Student: The target is the PaaX-like central Cas2-like domain-containing transcriptional repressor from the Parcubacteria group: MRRRGEILLKALEMFEEVVYTTADFTRAFLSSTKSDYRPLHNFVPEPHKTIAGDIKRNMALKEMEAREKQKVYNLISYLRKDGLIKMIKTGGESSWKITAKGEGKKENIKSQLSLLIPSRKYIPARSKETLIVSFDVPEKERRKREWLRTCLKNLGLKMLHKSVWMGRVRLPENFIDDLREYNLIPCLQIFSVTKTGTLKQLV

The starting design is a 76-residue minibinder: SKKKKKKLKKYLKRLVVAILKVLMQILKEEGKSDDEEKKAIKNIKKDFIKYMKGQGLSTKEAEKIFKEAMKEVKKQ

Modelled complex:
């Protein structure tokens, strides 16, 4: 999601700004990524300096360029198939324009990327008391809900219900800090339960 | 809003059921006597009532939710 989501976001941002033919988008997209995904133009040729060696190198570069173009064509096909862009005709020429669904997808990806921290491992401390985490995350924020479930699973909690989890762990401080940063604390209730039936609210 | 309060009550009942199931499993694993179980249930009921009143429910509403949750846990 992280790398693919960034590629998808960039494409949708470009289509939001300008209407493109397939050829124009392909050139603009590949050019805009040259600083990050520069072709191996600085590739040092093999030590033999023959015409045959130069021809092999040039053919390899052309094959690489063709593969990159095909990847962009596949991206456009994906965007069209999902209804994120649509074909329009202007002056008899066919171009691609972002749809309302595409604009919504762009905003969703942008929000998700701003919330996602690259694979962070949270290391729980053991606890003698049983921790219970209950949450009620709105449906429109289901990405945060799925992130939260993944974190709870990786922390070693077990699911009692889709939104109620338990385990003999203490949540690490950096996980609590991330919950606060993502405004998830108001959606959460965290309790501990003792053997004598004492219920303590922790957050 | 009456709709928000109805949703809150449904959520709180689910939460109480889940926590009661956890407590019952703890007591079973610890081999607690019937008297110890009754004490633990009494203790957690007191804490649940306090919690639910802090969420805006009356004592009667909180006791009804706990009673319904206990009935559901015992059916299982």
């Amino acid at each position: 999601m992280r790398r693919r989501g960034e590629i998808l976001l960039k494409a949708l941002e470009m289509f939001e700004e300008v209407v493109y033919t397939t050829a124009d988008f392909t050139r603009a997209f590949l050019s805009s990524t040259k600083s990050d995904y520069r072709p191996l133009h600085n590739f040092v040729p093999e030590p033999h300096k023959t015409i045959a060696g130069d021809i092999k190198r040039n053919m390899a570069l052309k094959e690489m360029e063709a593969r990159e173009k095909q990847k962009v064509y596949n991206l456009i096909s994906y965007l069209r198939k999902d209804g994120l862009i649509k074909m329009i005709k202007t002056g008899g020429e066919s171009s691609w324009k972002i749809t309302a669904k595409g604009e919504g997808k762009k905003e969703n990806i942008k929000s998700q990327l701003s919330l996602l921290i690259p694979s962070r491992k949270y290391i729980p401390a053991r606890s003698k008391e049983t921790l219970i985490v209950s949450f009620d995350v709105p449906e429109k924020e289901r990405r945060k809900r799925e992130w939260l479930r993944t974190c709870l699973k990786n922390l070693g909690l077990k699911m009692l219900h889709k939104s109620v989890w338990m385990g003999r762990v203490r949540l690490p401080e950096n996980f609590i800090d991330d919950l606060r940063e993502y405004n998830l604390i108001p959606c959460l209730q965290i309790f501990s339960v003792t053997k004598t039936g004492t219920l303590k609210q922790l957050v | 809003s009456k709709k928000k309060k109805k949703k809150l009550k449904k959520y709180l009942k689910r939460l109480v059921v889940a926590i009661l199931k956890v407590l019952m499993q703890i007591l079973k694993e610890e081999g607690k006597s019937d008297d110890e179980e009754k004490k633990a249930i009494k203790n957690i009921k007191k804490d649940f009532i306090k919690y639910m009143k802090g969420q805006g429910l009356s004592t009667k509403e909180a006791e009804k939710i706990f009673k319904e949750a206990m009935k559901e846990v015992k059916k299982q």

How does it sit?

Tutor: Every structure and outcome here comes from computation, with nothing measured in an assay. Binder helix 1 lies across the target's strands, placing L15, A18, I19 and V22 on a hydrophobic patch that includes target I132, V164 and F191. Helix 2 runs beside target residues 196 to 199, hydrogen-bonding to their backbone through N43, I44 and D47.

Student: Is binding preserved in the F48L variant?

Tutor: Preserved and improved, the prediction says, so this becomes the running best. Both side chains reach from helix 2 to target L199, and binder I26 now also meets target V193. The smaller leucine may let the helices settle more snugly.

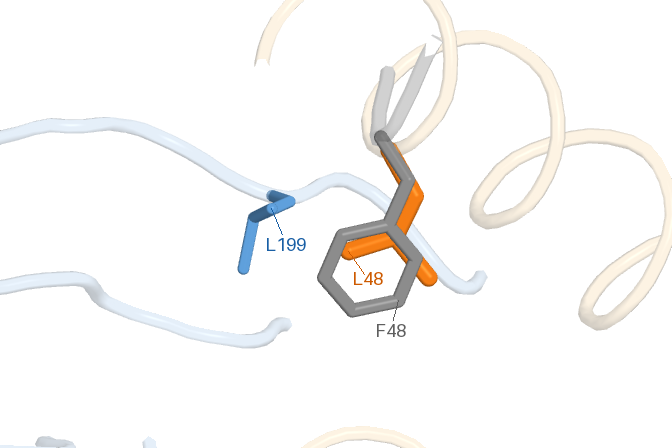
F48L beside target L199, with the old side chain gray, the new one orange and target residues blue. Throughout, dashed lines are the polar contacts of just the one model drawn; the text goes by what most predictions agree on, which may be fewer bonds.

Student: Can I order R14S+A40Y+I44W without worrying about losing binding?

Tutor: No, predicted binding drops sharply. S14 gives up arginine's contact with target H161. Y40 and W44 hydrogen-bond to the target backbone, but binder N43 loses its own bond there, and I26 and E30 stop packing against target K195. Two bulky rings may crowd this stretch, though the step isolates no single swap.

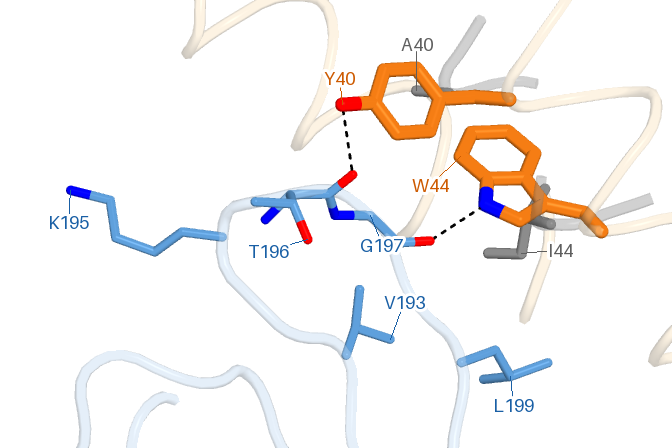
A40Y and I44W near target K195, T196 and G197.

Student: Briefly: V22I and binding?

Tutor: No real effect is predicted. On helix 1, isoleucine keeps valine's contacts with target T130, I132 and M166 and adds L160, while binder L23 loses target V193. The gain and loss may cancel, and V22 stays.

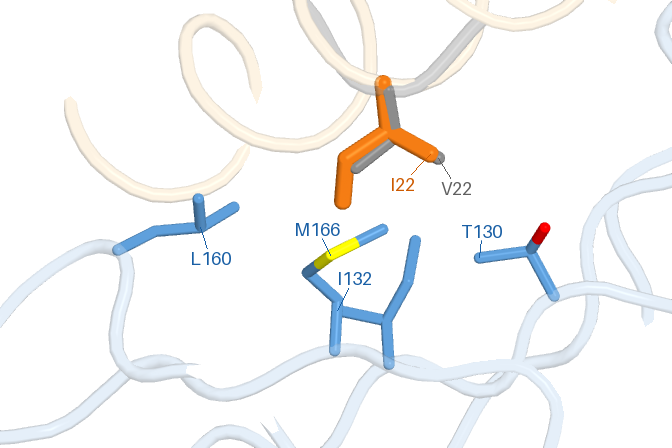
V22I among target T130, I132, L160 and M166.

Student: Is R14T an upgrade over the running best?

Tutor: No, it's a predicted sideways move, so R14 stays. Threonine rests against target H161 as arginine does, suggesting that this helix 1 contact needs neither length nor positive charge.

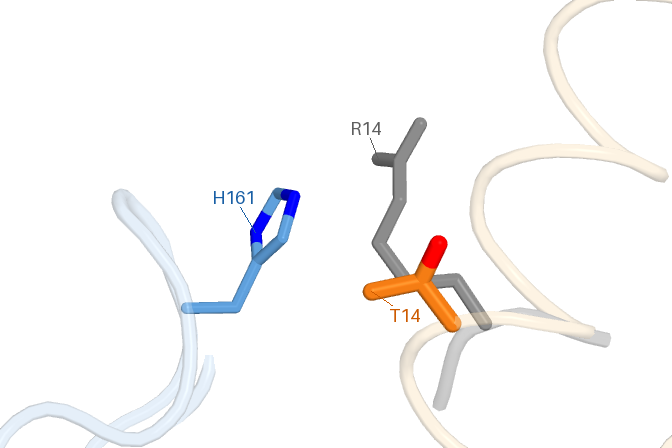
R14T beside target H161.

Student: Is binding preserved with A18V+E30F+A40R?

Tutor: No, it's greatly reduced in the model. V18 reaches target I132 and V164, and F30 still lies against K195. Where A40 only grazes the target's 195–196 loop, arginine presses on it and bonds to its backbone, while binder L23 loses target G197. Crowding at that loop is plausible, but any of the swaps could contribute.

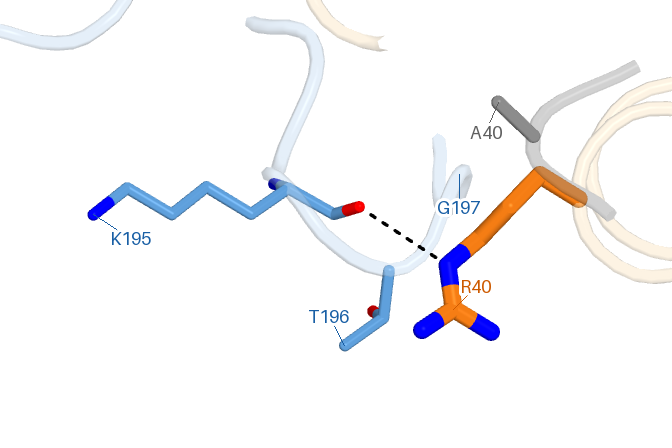
A40R near target K195, T196 and G197.

Student: Can I order D47M and expect to keep binding?

Tutor: No, binding is expected to drop. Aspartate on helix 2 hydrogen-bonds to the backbone of target L199. Methionine touches T198 and L199 but loses that bond, and the extra packing apparently cannot replace it.

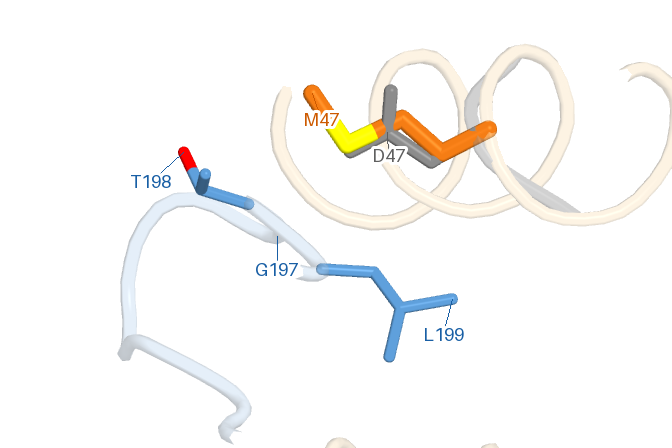
D47M beside target G197, T198 and L199.

Student: Briefly: A40D and binding?

Tutor: It impairs predicted binding severely. Aspartate sits against target T196, which alanine only brushes. New contacts appear elsewhere, including hydrogen bonds from binder R14 and K32, but L23 and N43 both lose target G197. Alongside the tyrosine and arginine variants, this lone swap suggests that position 40 on helix 2 has little room.

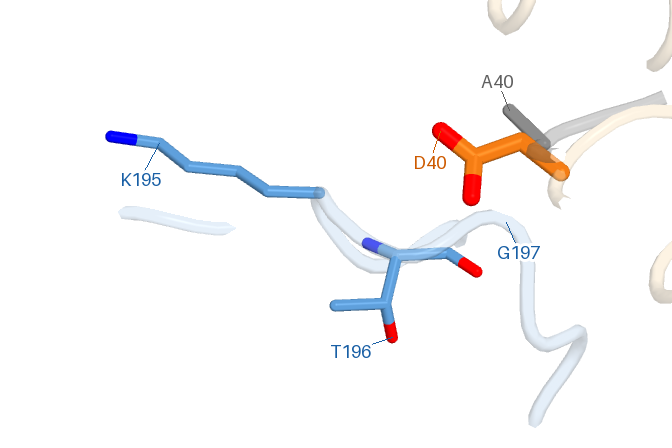
A40D near target K195, T196 and G197.

Student: Is E29S an upgrade?

Tutor: No, the model makes it a sideways move. E29 on helix 1 forms a salt bridge with target R168 in the starting design, but hardly reaches it in the running best. Serine has no lasting contact, and there seems little to lose.

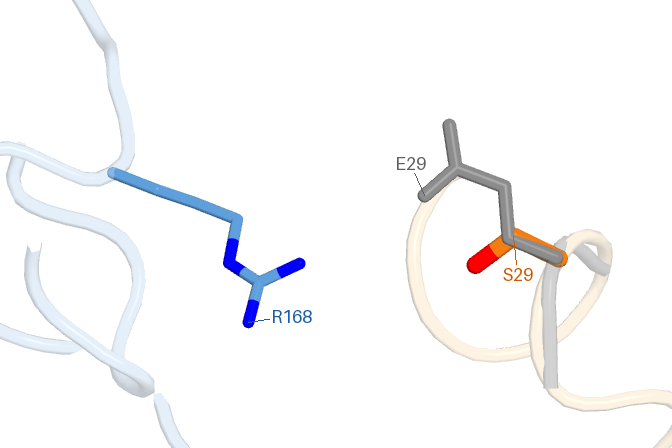
E29S near target R168.

Student: Is binding preserved in the L48Y variant?

Tutor: Yes, essentially preserved in the prediction. Tyrosine keeps the contact with target L199, which binder I44 now shares, and L15 gains target S134. L48 stays. Since tyrosine matches leucine, size alone cannot explain leucine's advantage over phenylalanine, and the contacts leave that unresolved.

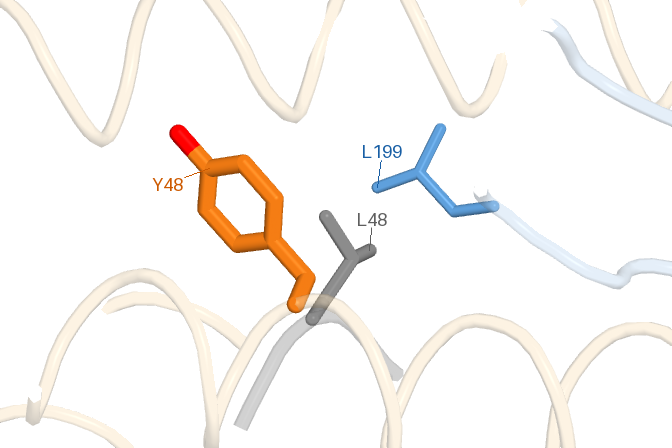
L48Y beside target L199.

Student: Can I order K21Q+I44L+K74E without losing binding?

Tutor: Yes, predicted binding holds steady, though the running best is unchanged. Positions 21 and 74, on helices 1 and 3, make no stable target contact before or after. L44 keeps the backbone hydrogen bond to target G197 and adds L199, perhaps offsetting the loss of target V193 by binder L23 and I26.

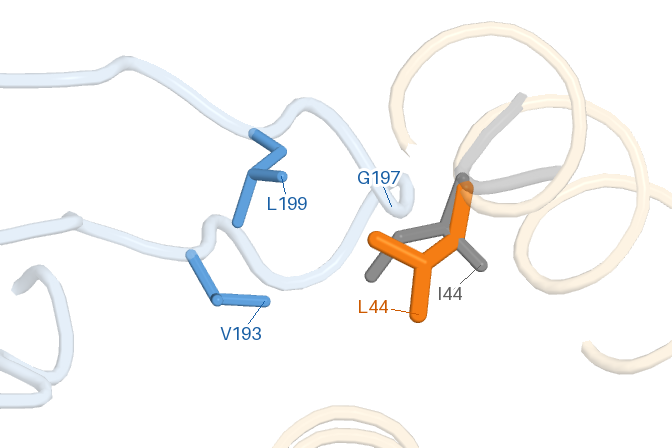
I44L near target V193, G197 and L199.

Student: Briefly: E29Q and binding?

Tutor: No effect to speak of in the model, so E29 stays. Neutral glutamine drops the faint contact with target R168, which again suggests that this charge pair contributes little.

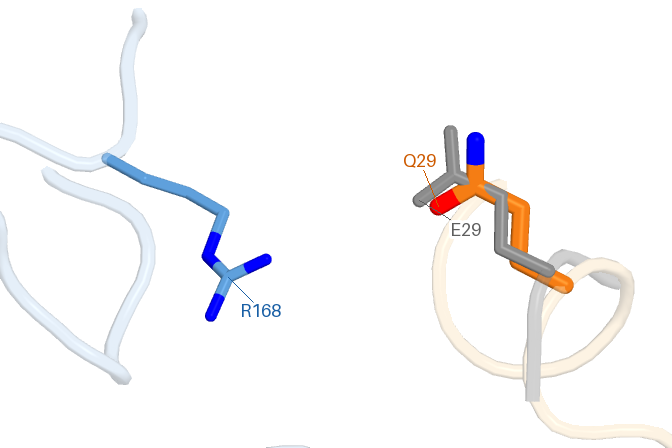
E29Q near target R168.

Student: Is L23K an upgrade over the running best?

Tutor: No, it's a large predicted downgrade. Leucine on helix 1 nestles against target V193 and G197. With lysine the binder cannot be placed reliably, so there are no new contacts to read. A likely cause is the cost of burying a charge in a nonpolar spot.

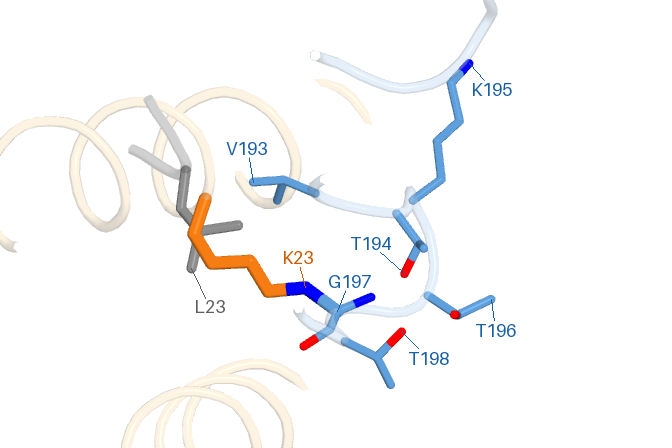
L23K with target residues V193 through T198.

Student: Is binding preserved with L15T+A18Y+I44M?

Tutor: Preserved and improved, as modelled, and all three swaps join F48L in the running best. T15 keeps leucine's contact with target F191 and adds a hydrogen bond to S134. Y18 spreads over target L160, H161 and V164, a surface alanine only skims. M44 keeps the backbone bond to target G197 and reaches L199. Binder Y11 also gains target F135, D136 and Q189, while L23 loses V193. Fuller coverage and a matched polar partner may explain the gain, but no swap can be credited alone.

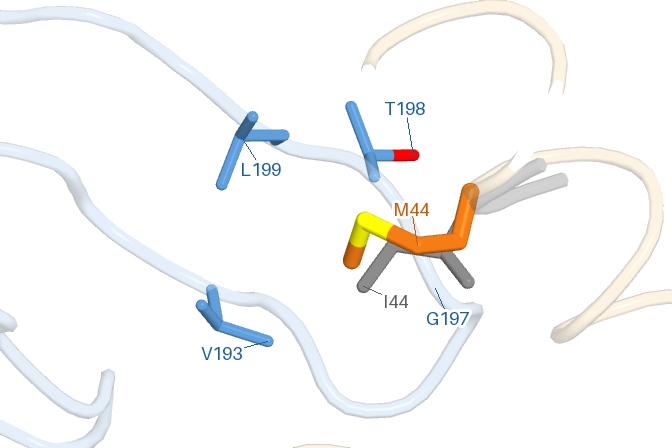
I44M near target V193, G197, T198 and L199.

Student: Can I order E29N on that background without losing binding?

Tutor: Yes, binding is expected to hold steady. Asparagine gives up glutamate's marginal contact with target R168, as serine and glutamine do, and the swap isn't carried forward.

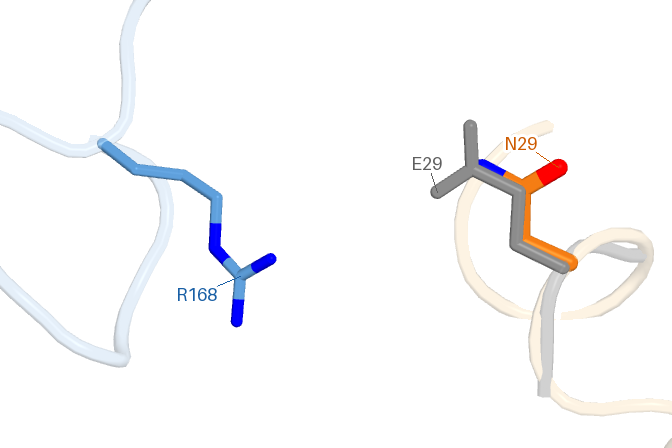
E29N near target R168.

Student: Briefly: I19V+L23G+E30P and binding?

Tutor: This step impairs predicted binding. V19 retains target I132, F191 and L199, but G23 loses G197 and scarcely reaches V193, and P30 loses the salt bridge to target K195. Binder T15 and M44 also stop packing against F191 and L199, respectively. Glycine and proline both tend to destabilize helices, so helix 1 may suffer too, though the effects can't be separated.

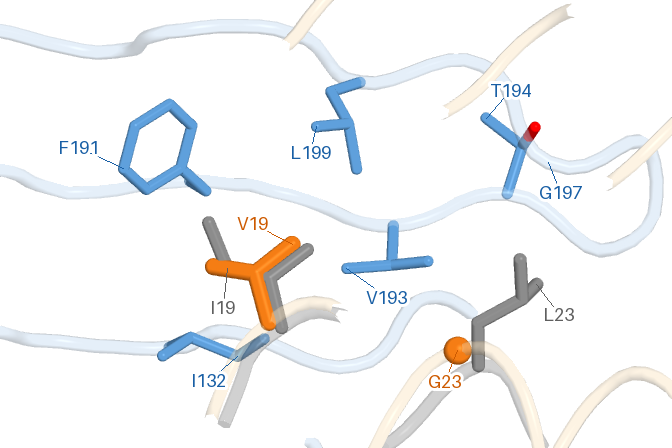
I19V and L23G near target I132, F191, V193, G197 and L199.

Student: Which design is best overall?

Tutor: The one carrying L15T+A18Y+I44M+F48L, which has a confidently modelled interface and is predicted to bind far better than the start: SKKKKKKLKKYLKRTVVYILKVLMQILKEEGKSDDEEKKAIKNMKKDLIKYMKGQGLSTKEAEKIFKEAMKEVKKQ

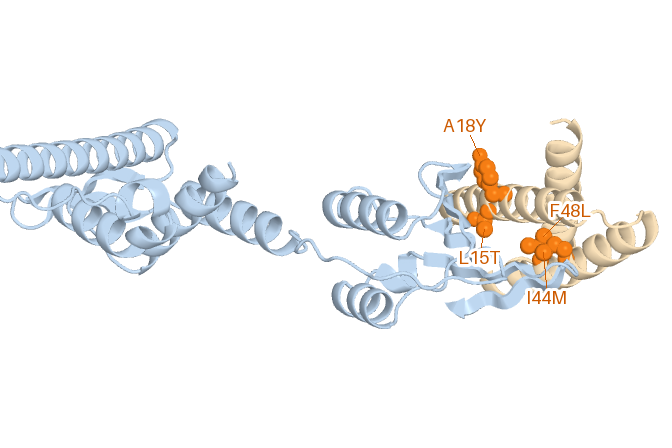
The whole final complex, with the target pale blue, the binder pale orange and side chains that differ from the start as orange spheres.

Student: What does this target want from a binder?

Tutor: On helix 1, the predictions favor nonpolar side chains at 19, 22, 23 and 26 against the target's strands. Beside them, the best design has Y11 and T15 hydrogen-bonding to target S134, Y18 covering L160, H161 and V164, and E30 pairing with K195.

On helix 2, they favor a small alanine at 40, aspartate at 47 to bond with the target backbone, and leucine or tyrosine over phenylalanine at 48. Position 44 accommodates isoleucine, leucine or methionine, with the gain from T15, Y18 and M44 shown only as a set.

Position 29 tolerates neutral polar swaps, and 14 accepts threonine. The predictions argue against lysine at 23, larger side chains at 40 and losing the hydrogen bond at 47, and less certainly against tryptophan at 44 or helix breakers at 23 and 30.